Changing a nanobody against a Protofrankia DUF433 protein

The starting design is a nanobody of 121 residues, modelled against a DUF433 domain-containing protein from Protofrankia. Every structure and outcome here is computed, and none comes from a binding measurement.

Target sequence: MRFTRITVNPAQMGGVPCPRGLRIPVATVVGTIADRMAVGEITSELPELTAEDVREALLFAAEAVREQQLPLLAGA

Starting nanobody: QVQLVESGGGLVQAGGSLRLSCAASGFTSPVYRWAWYRQAPGKEREWVAAIRSSGGDTRYADSVKGRFTISRDNAKNTVYLQMNSLKPEDTAVYYCNVLARDRSGNAERYWGQGTQVTVSA

Predicted structure:
Amino acid sequence: MRFTRITVNPAQMGGVPCPRGLRIPVATVVGTIADRMAVGEITSELPELTAEDVREALLFAAEAVREQQLPLLAGA
Amino acid sequence: QVQLVESGGGLVQAGGSLRLSCAASGFTSPVYRWAWYRQAPGKEREWVAAIRSSGGDTRYADSVKGRFTISRDNAKNTVYLQMNSLKPEDTAVYYCNVLARDRSGNAERYWGQGTQVTVSA
């Protein structure tokens, strides 16, 4: 999937992905959804974001998780 | 860096009241959103209440609506949770959660350490 809105700049927070160079990491956008903020609440509190930015951030995170193995605590 | 410190927890009899506070420090801009969550032993953390920094809109979980009131003091960078008519099922660790910017202007989510509320029958 192509992400036309997500940017990576090594000079900005060590290159974490952000929508359109904003100082709002994709990880923060995903976290606000997990915190039960509605999209309209997110864009109201972070007015630089659009609903499209939020949508693309979620799609980007989903793709990144598919391509990455994360260490998990052993169930024992 | 950013710190959140909850206080005001304790032991109270059913029907009583407590007021929780969460003080924030280290932010370069106002907190955008304050929220309270709670976690009872053996249960998932659940959302309790939220207040937006702009407009002051408040929202409550159904289980606490009419009994709990969230408020904020922007000058002190502090959120409060007034808990009235407490019930034993309100027993939990209460956590503060904020959406704010760090010193470099990066938007981030922050959690406090929690404060214990115990409501005896």

Residues are numbered sequentially along each chain, without an antibody numbering scheme. The binder's CDR3 loop runs along target R23 and I24 and the helix bearing T28, G31, T32 and D35. Binder L99 rests against target T32, M37 and L46, with Y32 of CDR1 also touching L46. Binder arginines pair with target acids: R33 and R59 with E41, R52 with E45, R101 with E48, and R109 with D35. Framework residues Y37 and W47 meet target D35 and R36.

Each design changes the best design so far, initially the starting one, and is compared with it.

Is the R33S/A107L variant a stronger or weaker binder than the starting design?

Prediction: Much weaker. Binder R33 touches target M37 and forms a salt bridge with E41, while A107 in CDR3 lies against I24 and hydrogen-bonds through its backbone to R23 and T28. The variant cannot be placed reliably on the target, so lost charge and added bulk both remain possible causes.

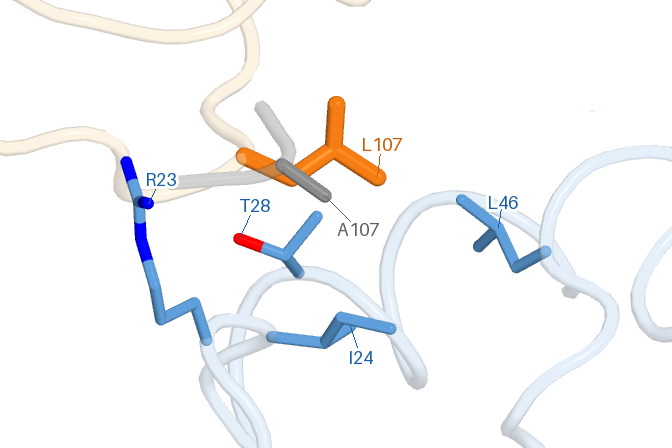
A107L beside target R23, I24, T28 and L46, with the old side chain gray, the new one orange and target residues blue. These views use one predicted model apiece and draw its polar contacts as dashes; the description keeps to bonds found in a majority of the models.

How does A107F/R109N alter the interaction with the target?

Prediction: It is greatly diminished. Phenylalanine puts a ring where alanine sits close to the target, and asparagine lacks the charge that pairs R109 with target D35. Crowding is plausible, but no dependable binding arrangement emerges to test it.

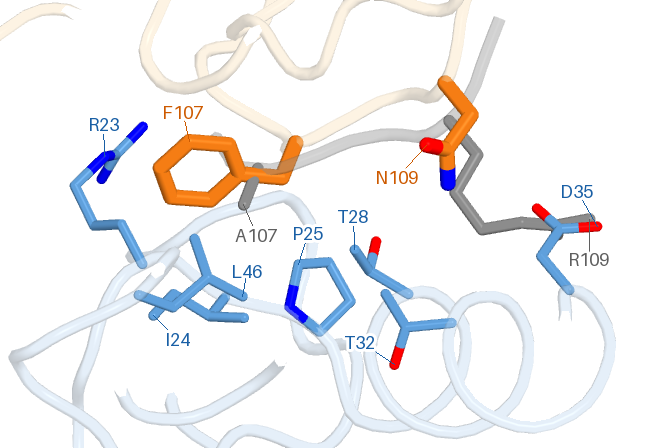
A107F/R109N with target R23, I24, T28, T32 and D35.

Does E108K leave binding intact?

Prediction: Yes, essentially untouched. Binder E108 in CDR3 only grazes target P25 and T28, and lysine grazes just T28. So marginal a contact probably explains why reversing the charge matters little.

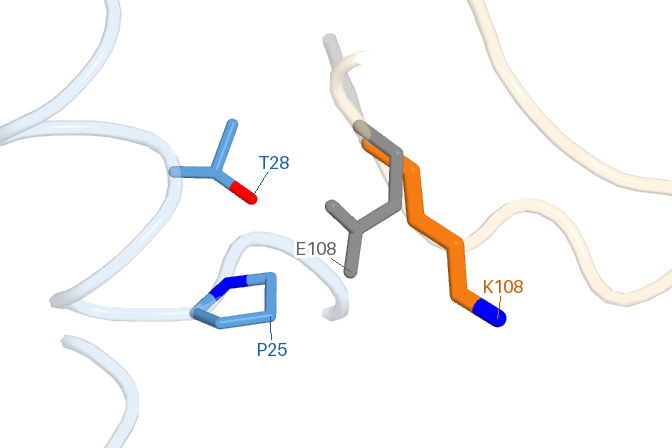
E108K with target P25 and T28.

What effect does R101Q/G105D/A107K/R109V have on binding?

Prediction: Unfavourable, as binding suffers. These CDR3 changes remove the charges that pair with target E48 and D35, add an acid near R23, and put a long, charged side chain where alanine meets I24. The variant's placement is too uncertain to apportion blame.

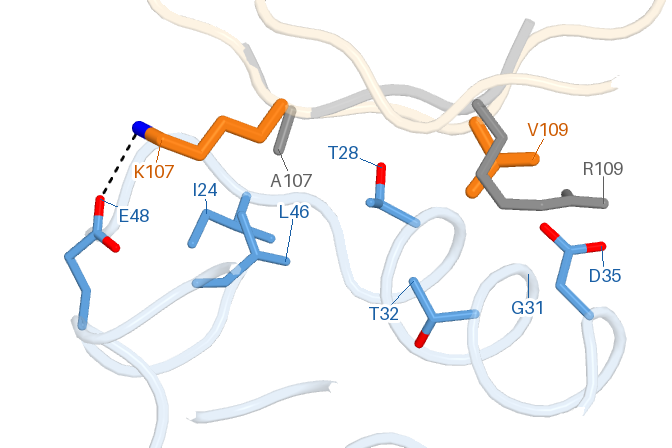
A107K and R109V with target I24, T28, T32 and D35.

Would ordering S53R give me a better binder than I have now?

Prediction: No, an equivalent one. Position 53 in CDR2 only brushes target E45, with serine or arginine. A positive charge near an acid does not guarantee a salt bridge, and none forms here.

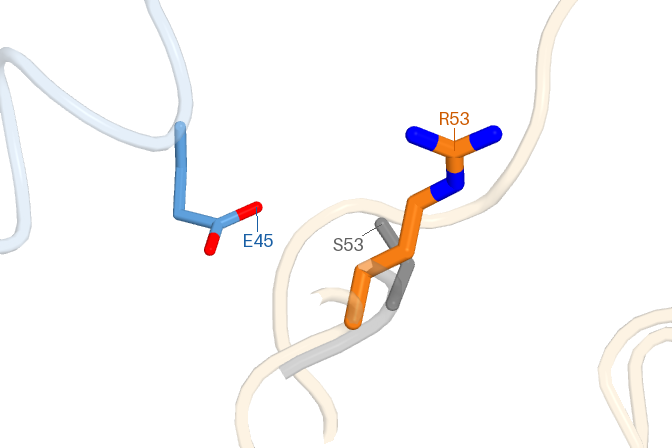
S53R with target E45.

What is the verdict on R33T/R109T: tighter, looser or the same?

Prediction: Looser. Short, neutral threonines replace the binder arginines that pair with target E41 and D35. The modelling settles on no trustworthy complex, leaving it unclear whether the departing arginines or the arriving threonines matter more.

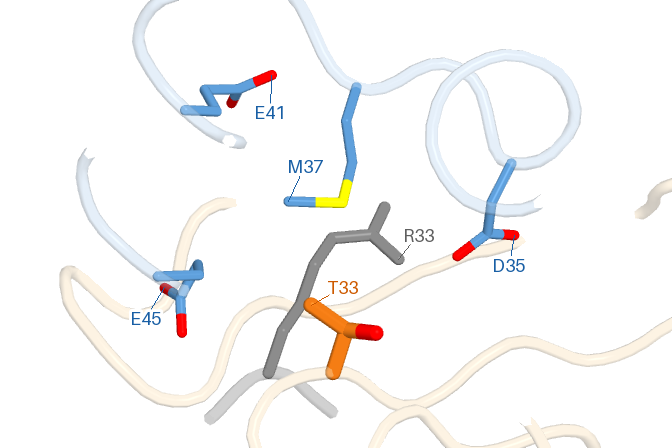
R33T with target D35, M37, E41 and E45.

Is R52K/S53H a stronger or weaker binder than the best design so far?

Prediction: Neither, about on par. Binder R52 in CDR2 has a hydrogen bond to target S44 and a salt bridge to E45. Lysine loses both but lies against E41 and E45, while H53 stays as peripheral as serine. Those bonds appear dispensable in this setting.

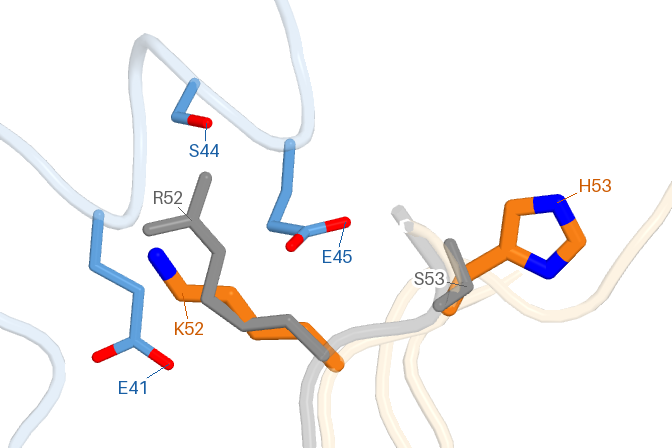
R52K/S53H with target E41, S44 and E45.

How does R33K/R52K alter the interaction?

Prediction: It is left essentially unaltered. Binder K33 still touches target M37 and K52 lies against E41, though neither keeps its arginine's salt bridge. Retaining positive charge near this acidic helix may be enough here.

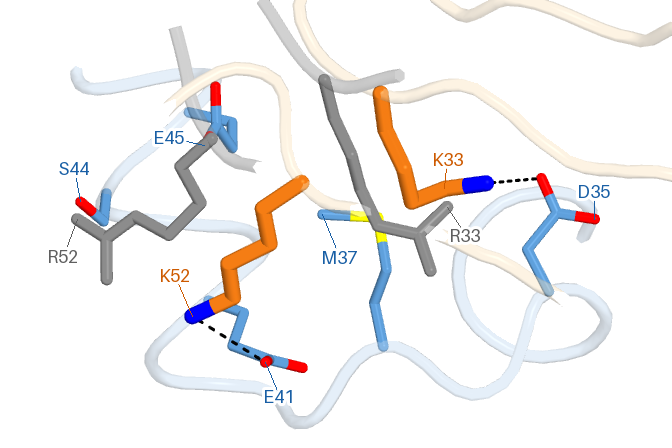
R33K/R52K with target M37, E41, S44 and E45.

Does G55T/N106W leave binding intact?

Prediction: Yes, and it improves it. Binder N106 in CDR3 touches target M13 and hydrogen-bonds to R23. Tryptophan gives up that bond but spreads across Q12, M13, V16, C18, R23 and P25, a largely nonpolar patch suited to a broad ring. Position 55 in CDR2 makes no consistent contact before or after, which points toward the tryptophan without isolating its effect. Both changes are carried forward.

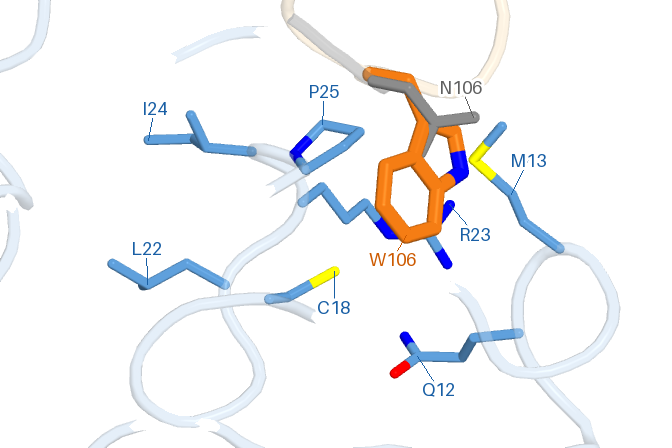
N106W with target Q12, M13, C18, R23 and P25.

What effect does R33V/R52L/N97L/L99F have on binding?

Prediction: Unfavourable, as binding suffers. Binder F99 adds target T28 to leucine's contacts and L97 leans on D35, but the salt bridges from positions 33 and 52 vanish. Binder Y37 loses its hydrogen bond to the backbone of D35, and binder D57 ends up near the like-charged E41. The extra nonpolar contact seems a poor trade on this acidic surface.

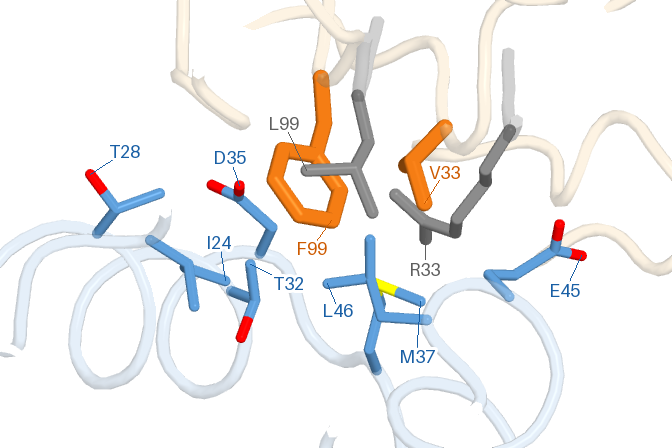
L99F and R33V with target T28, T32, D35, M37 and L46.

Would ordering R52E/G105E/W106Y/A107T give me a better binder?

Prediction: No, a far worse one. Binder E52 puts a negative charge beside target E45, likely turning attraction into repulsion. Y106 hydrogen-bonds to target Q12 but loses V16, T107 keeps the backbone bonds and reaches L46, and E105 merely skims R23. Binder L99 also loses touch with M37. The charge reversal is the natural suspect, though it is not tested alone.

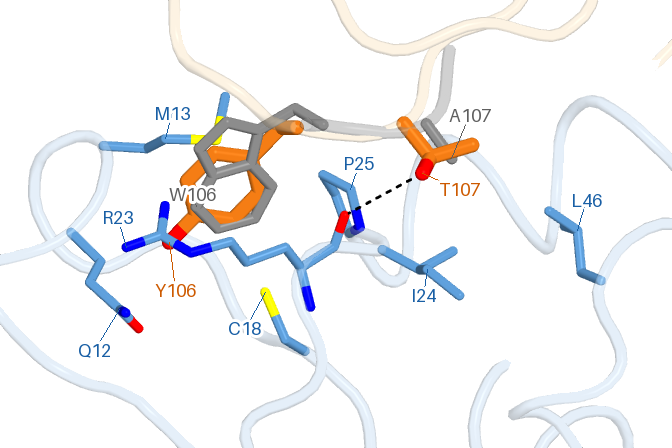
W106Y and A107T with target Q12, M13, R23, I24 and L46.

What is the verdict on A107V: tighter, looser or the same?

Prediction: Tighter. Valine preserves the backbone hydrogen bonds to target R23 and T28 and the contact with I24, and extends to L46. It appears to fill a small hydrophobic space. Leucine, phenylalanine and lysine may be too large for it, and threonine too polar, although each came with other changes. V107 is carried forward.

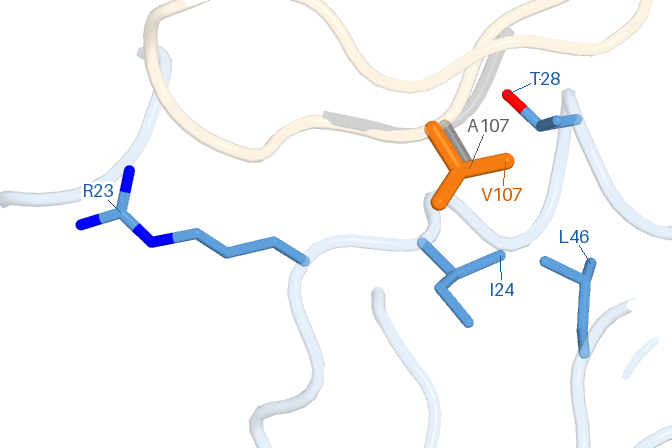
A107V with target R23, I24, T28 and L46.

Is S104D a stronger or weaker binder than the best design so far?

Prediction: Neither, about on par. This CDR3 position hydrogen-bonds to target R23 through its own backbone, which aspartate does just as serine does. The new acid forms no salt bridge with that arginine.

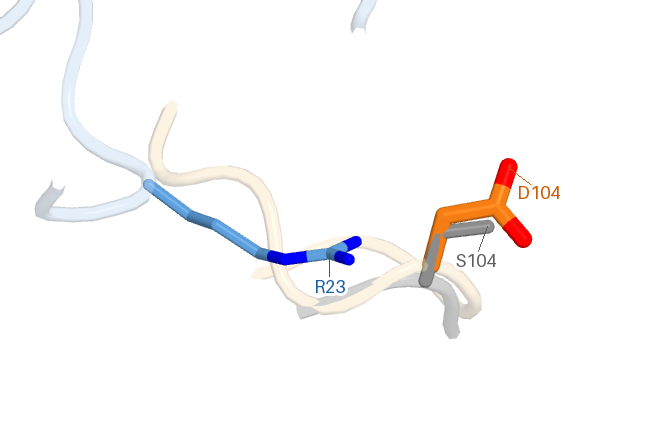
S104D with target R23.

How does R52N/L99Y/G105E/R109T alter the interaction?

Prediction: It is diminished. Binder Y99 gains hydrogen bonds to target G31, T32 and D35 but abandons leucine's contacts with M37 and L46. T109 loses arginine's hold on the helix from T28 to D35, N52 trades the E45 salt bridge for a hydrogen bond, and E105 stays marginal. The new polar bonds apparently cannot repay the lost packing and charge pairing.

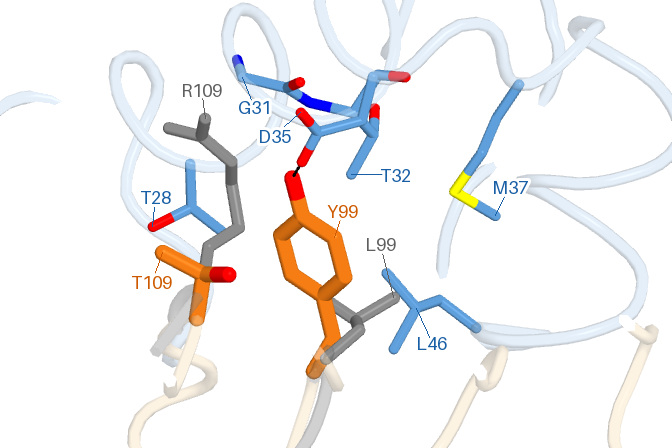
L99Y and R109T with target T28, G31, T32, D35, M37 and L46.

Does R33G/N97T leave binding intact?

Prediction: No, it impairs binding. Binder R33 now touches target M37 and hydrogen-bonds to the backbone of D35; glycine does neither, though its backbone bonds to E45. T97 loses asparagine's faint contact with D35, and binder R52 switches its salt bridge from E45 to E41. Uncovering M37 or making CDR1 more flexible could account for the decline.

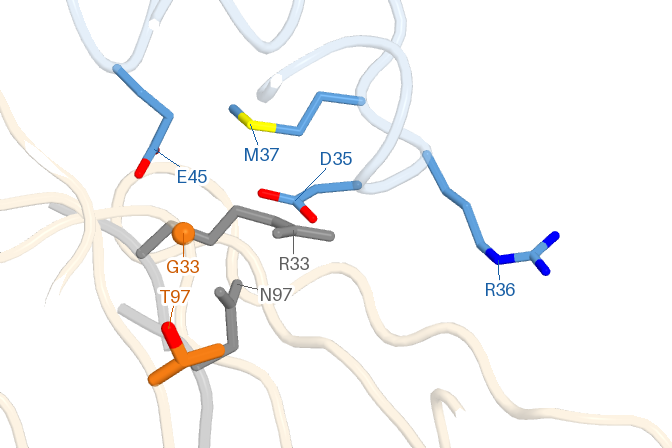
R33G/N97T with target D35, R36, M37 and E45.

What effect does E108Q have on binding?

Prediction: Neutral, with binding about unaltered. In the best design so far, binder E108 hydrogen-bonds to target T28, whereas glutamine only brushes T28 and M13. As with lysine earlier, this side chain seems to matter little.

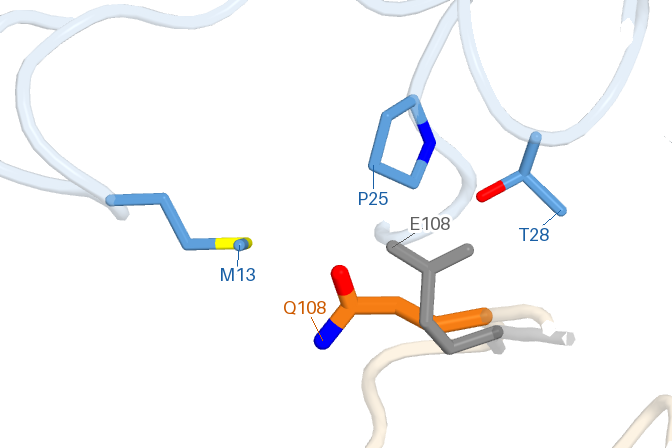
E108Q with target M13, P25 and T28.

Would ordering Y32N/R33S/D57S/R109I give me a better binder?

Prediction: Yes, a better one. Binder N32 exchanges tyrosine's contacts with target E45 and L46 for a hydrogen bond to the backbone of E45. S33 still touches M37, and I109 stays against G31 and T32 without the D35 salt bridge. S57 removes a negative charge near target E41, which binder R52 now pairs with in place of E45.

Relieved repulsion and compact packing may both help, but no change can be credited alone. R33S also appeared in a much poorer design, so context matters. All four changes are carried forward.

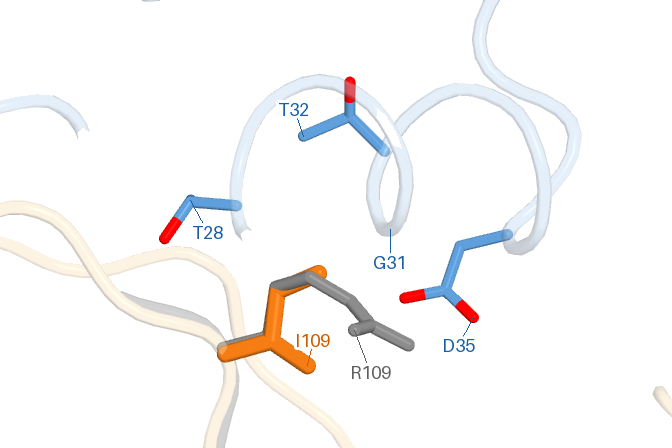
R109I with target T28, G31, T32 and D35.

What is the verdict on R52K: tighter, looser or the same?

Prediction: Looser. Binder R52 now lies across target M37, E41 and E45 and forms a salt bridge with E41. Lysine keeps only the E45 contact, and binder T55 loses a backbone hydrogen bond to E45. Lysine was tolerated earlier, so arginine may matter more in its new arrangement, with no positive charge left at position 33.

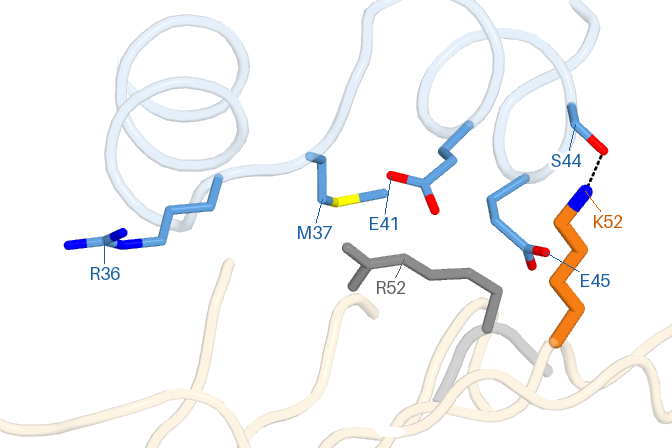
R52K with target M37, E41, S44 and E45.

The best design overall carries Y32N/R33S/G55T/D57S/N106W/A107V/R109I. It is predicted to bind far better than the starting design, with moderate confidence in the modelled interface.

Final nanobody: QVQLVESGGGLVQAGGSLRLSCAASGFTSPVNSWAWYRQAPGKEREWVAAIRSSTGSTRYADSVKGRFTISRDNAKNTVYLQMNSLKPEDTAVYYCNVLARDRSGWVEIYWGQGTQVTVSA

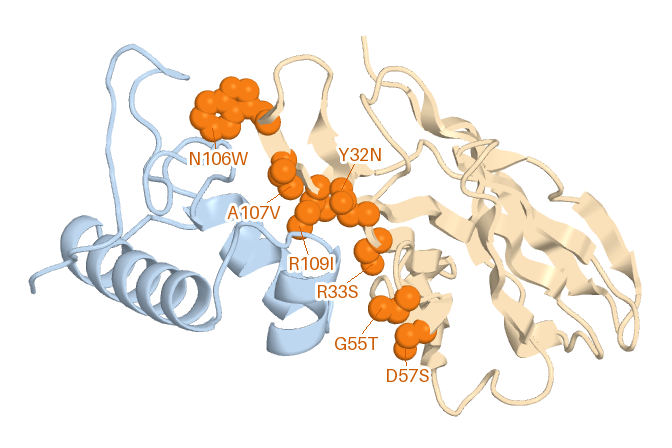
The final complex, with the target pale blue, the binder pale orange and side chains that differ from the start as orange spheres.

What does this target want from a binder?

The predictions favor a CDR3 that covers nonpolar surface while keeping its backbone bonds to target R23 and T28. That means tryptophan at binder position 106 over the patch around M13 and P25, valine at 107 against I24 and L46, and leucine at 99 against T32, M37 and L46. Valine has the clearest support, having been tested alone. Isoleucine at 109 suits G31 and T32 in the final combination, so a salt bridge to D35 is not essential.

On the acidic side, they favor arginine at binder position 52, with R59 also meeting target E41 and R101 meeting E48. Small polar residues at 32 and 33 work alongside a neutral 57, and framework Y37 and W47 remain against target D35 and R36. The changes tried at 53, 104 and 108 make little predicted difference.

They argue against acids near target E41 and E45, and against lysine at binder position 52 in the final setting. More tentatively, since these came only in combinations, avoid side chains larger than valine at 107, aromatic rings at 99 and glycine at 33.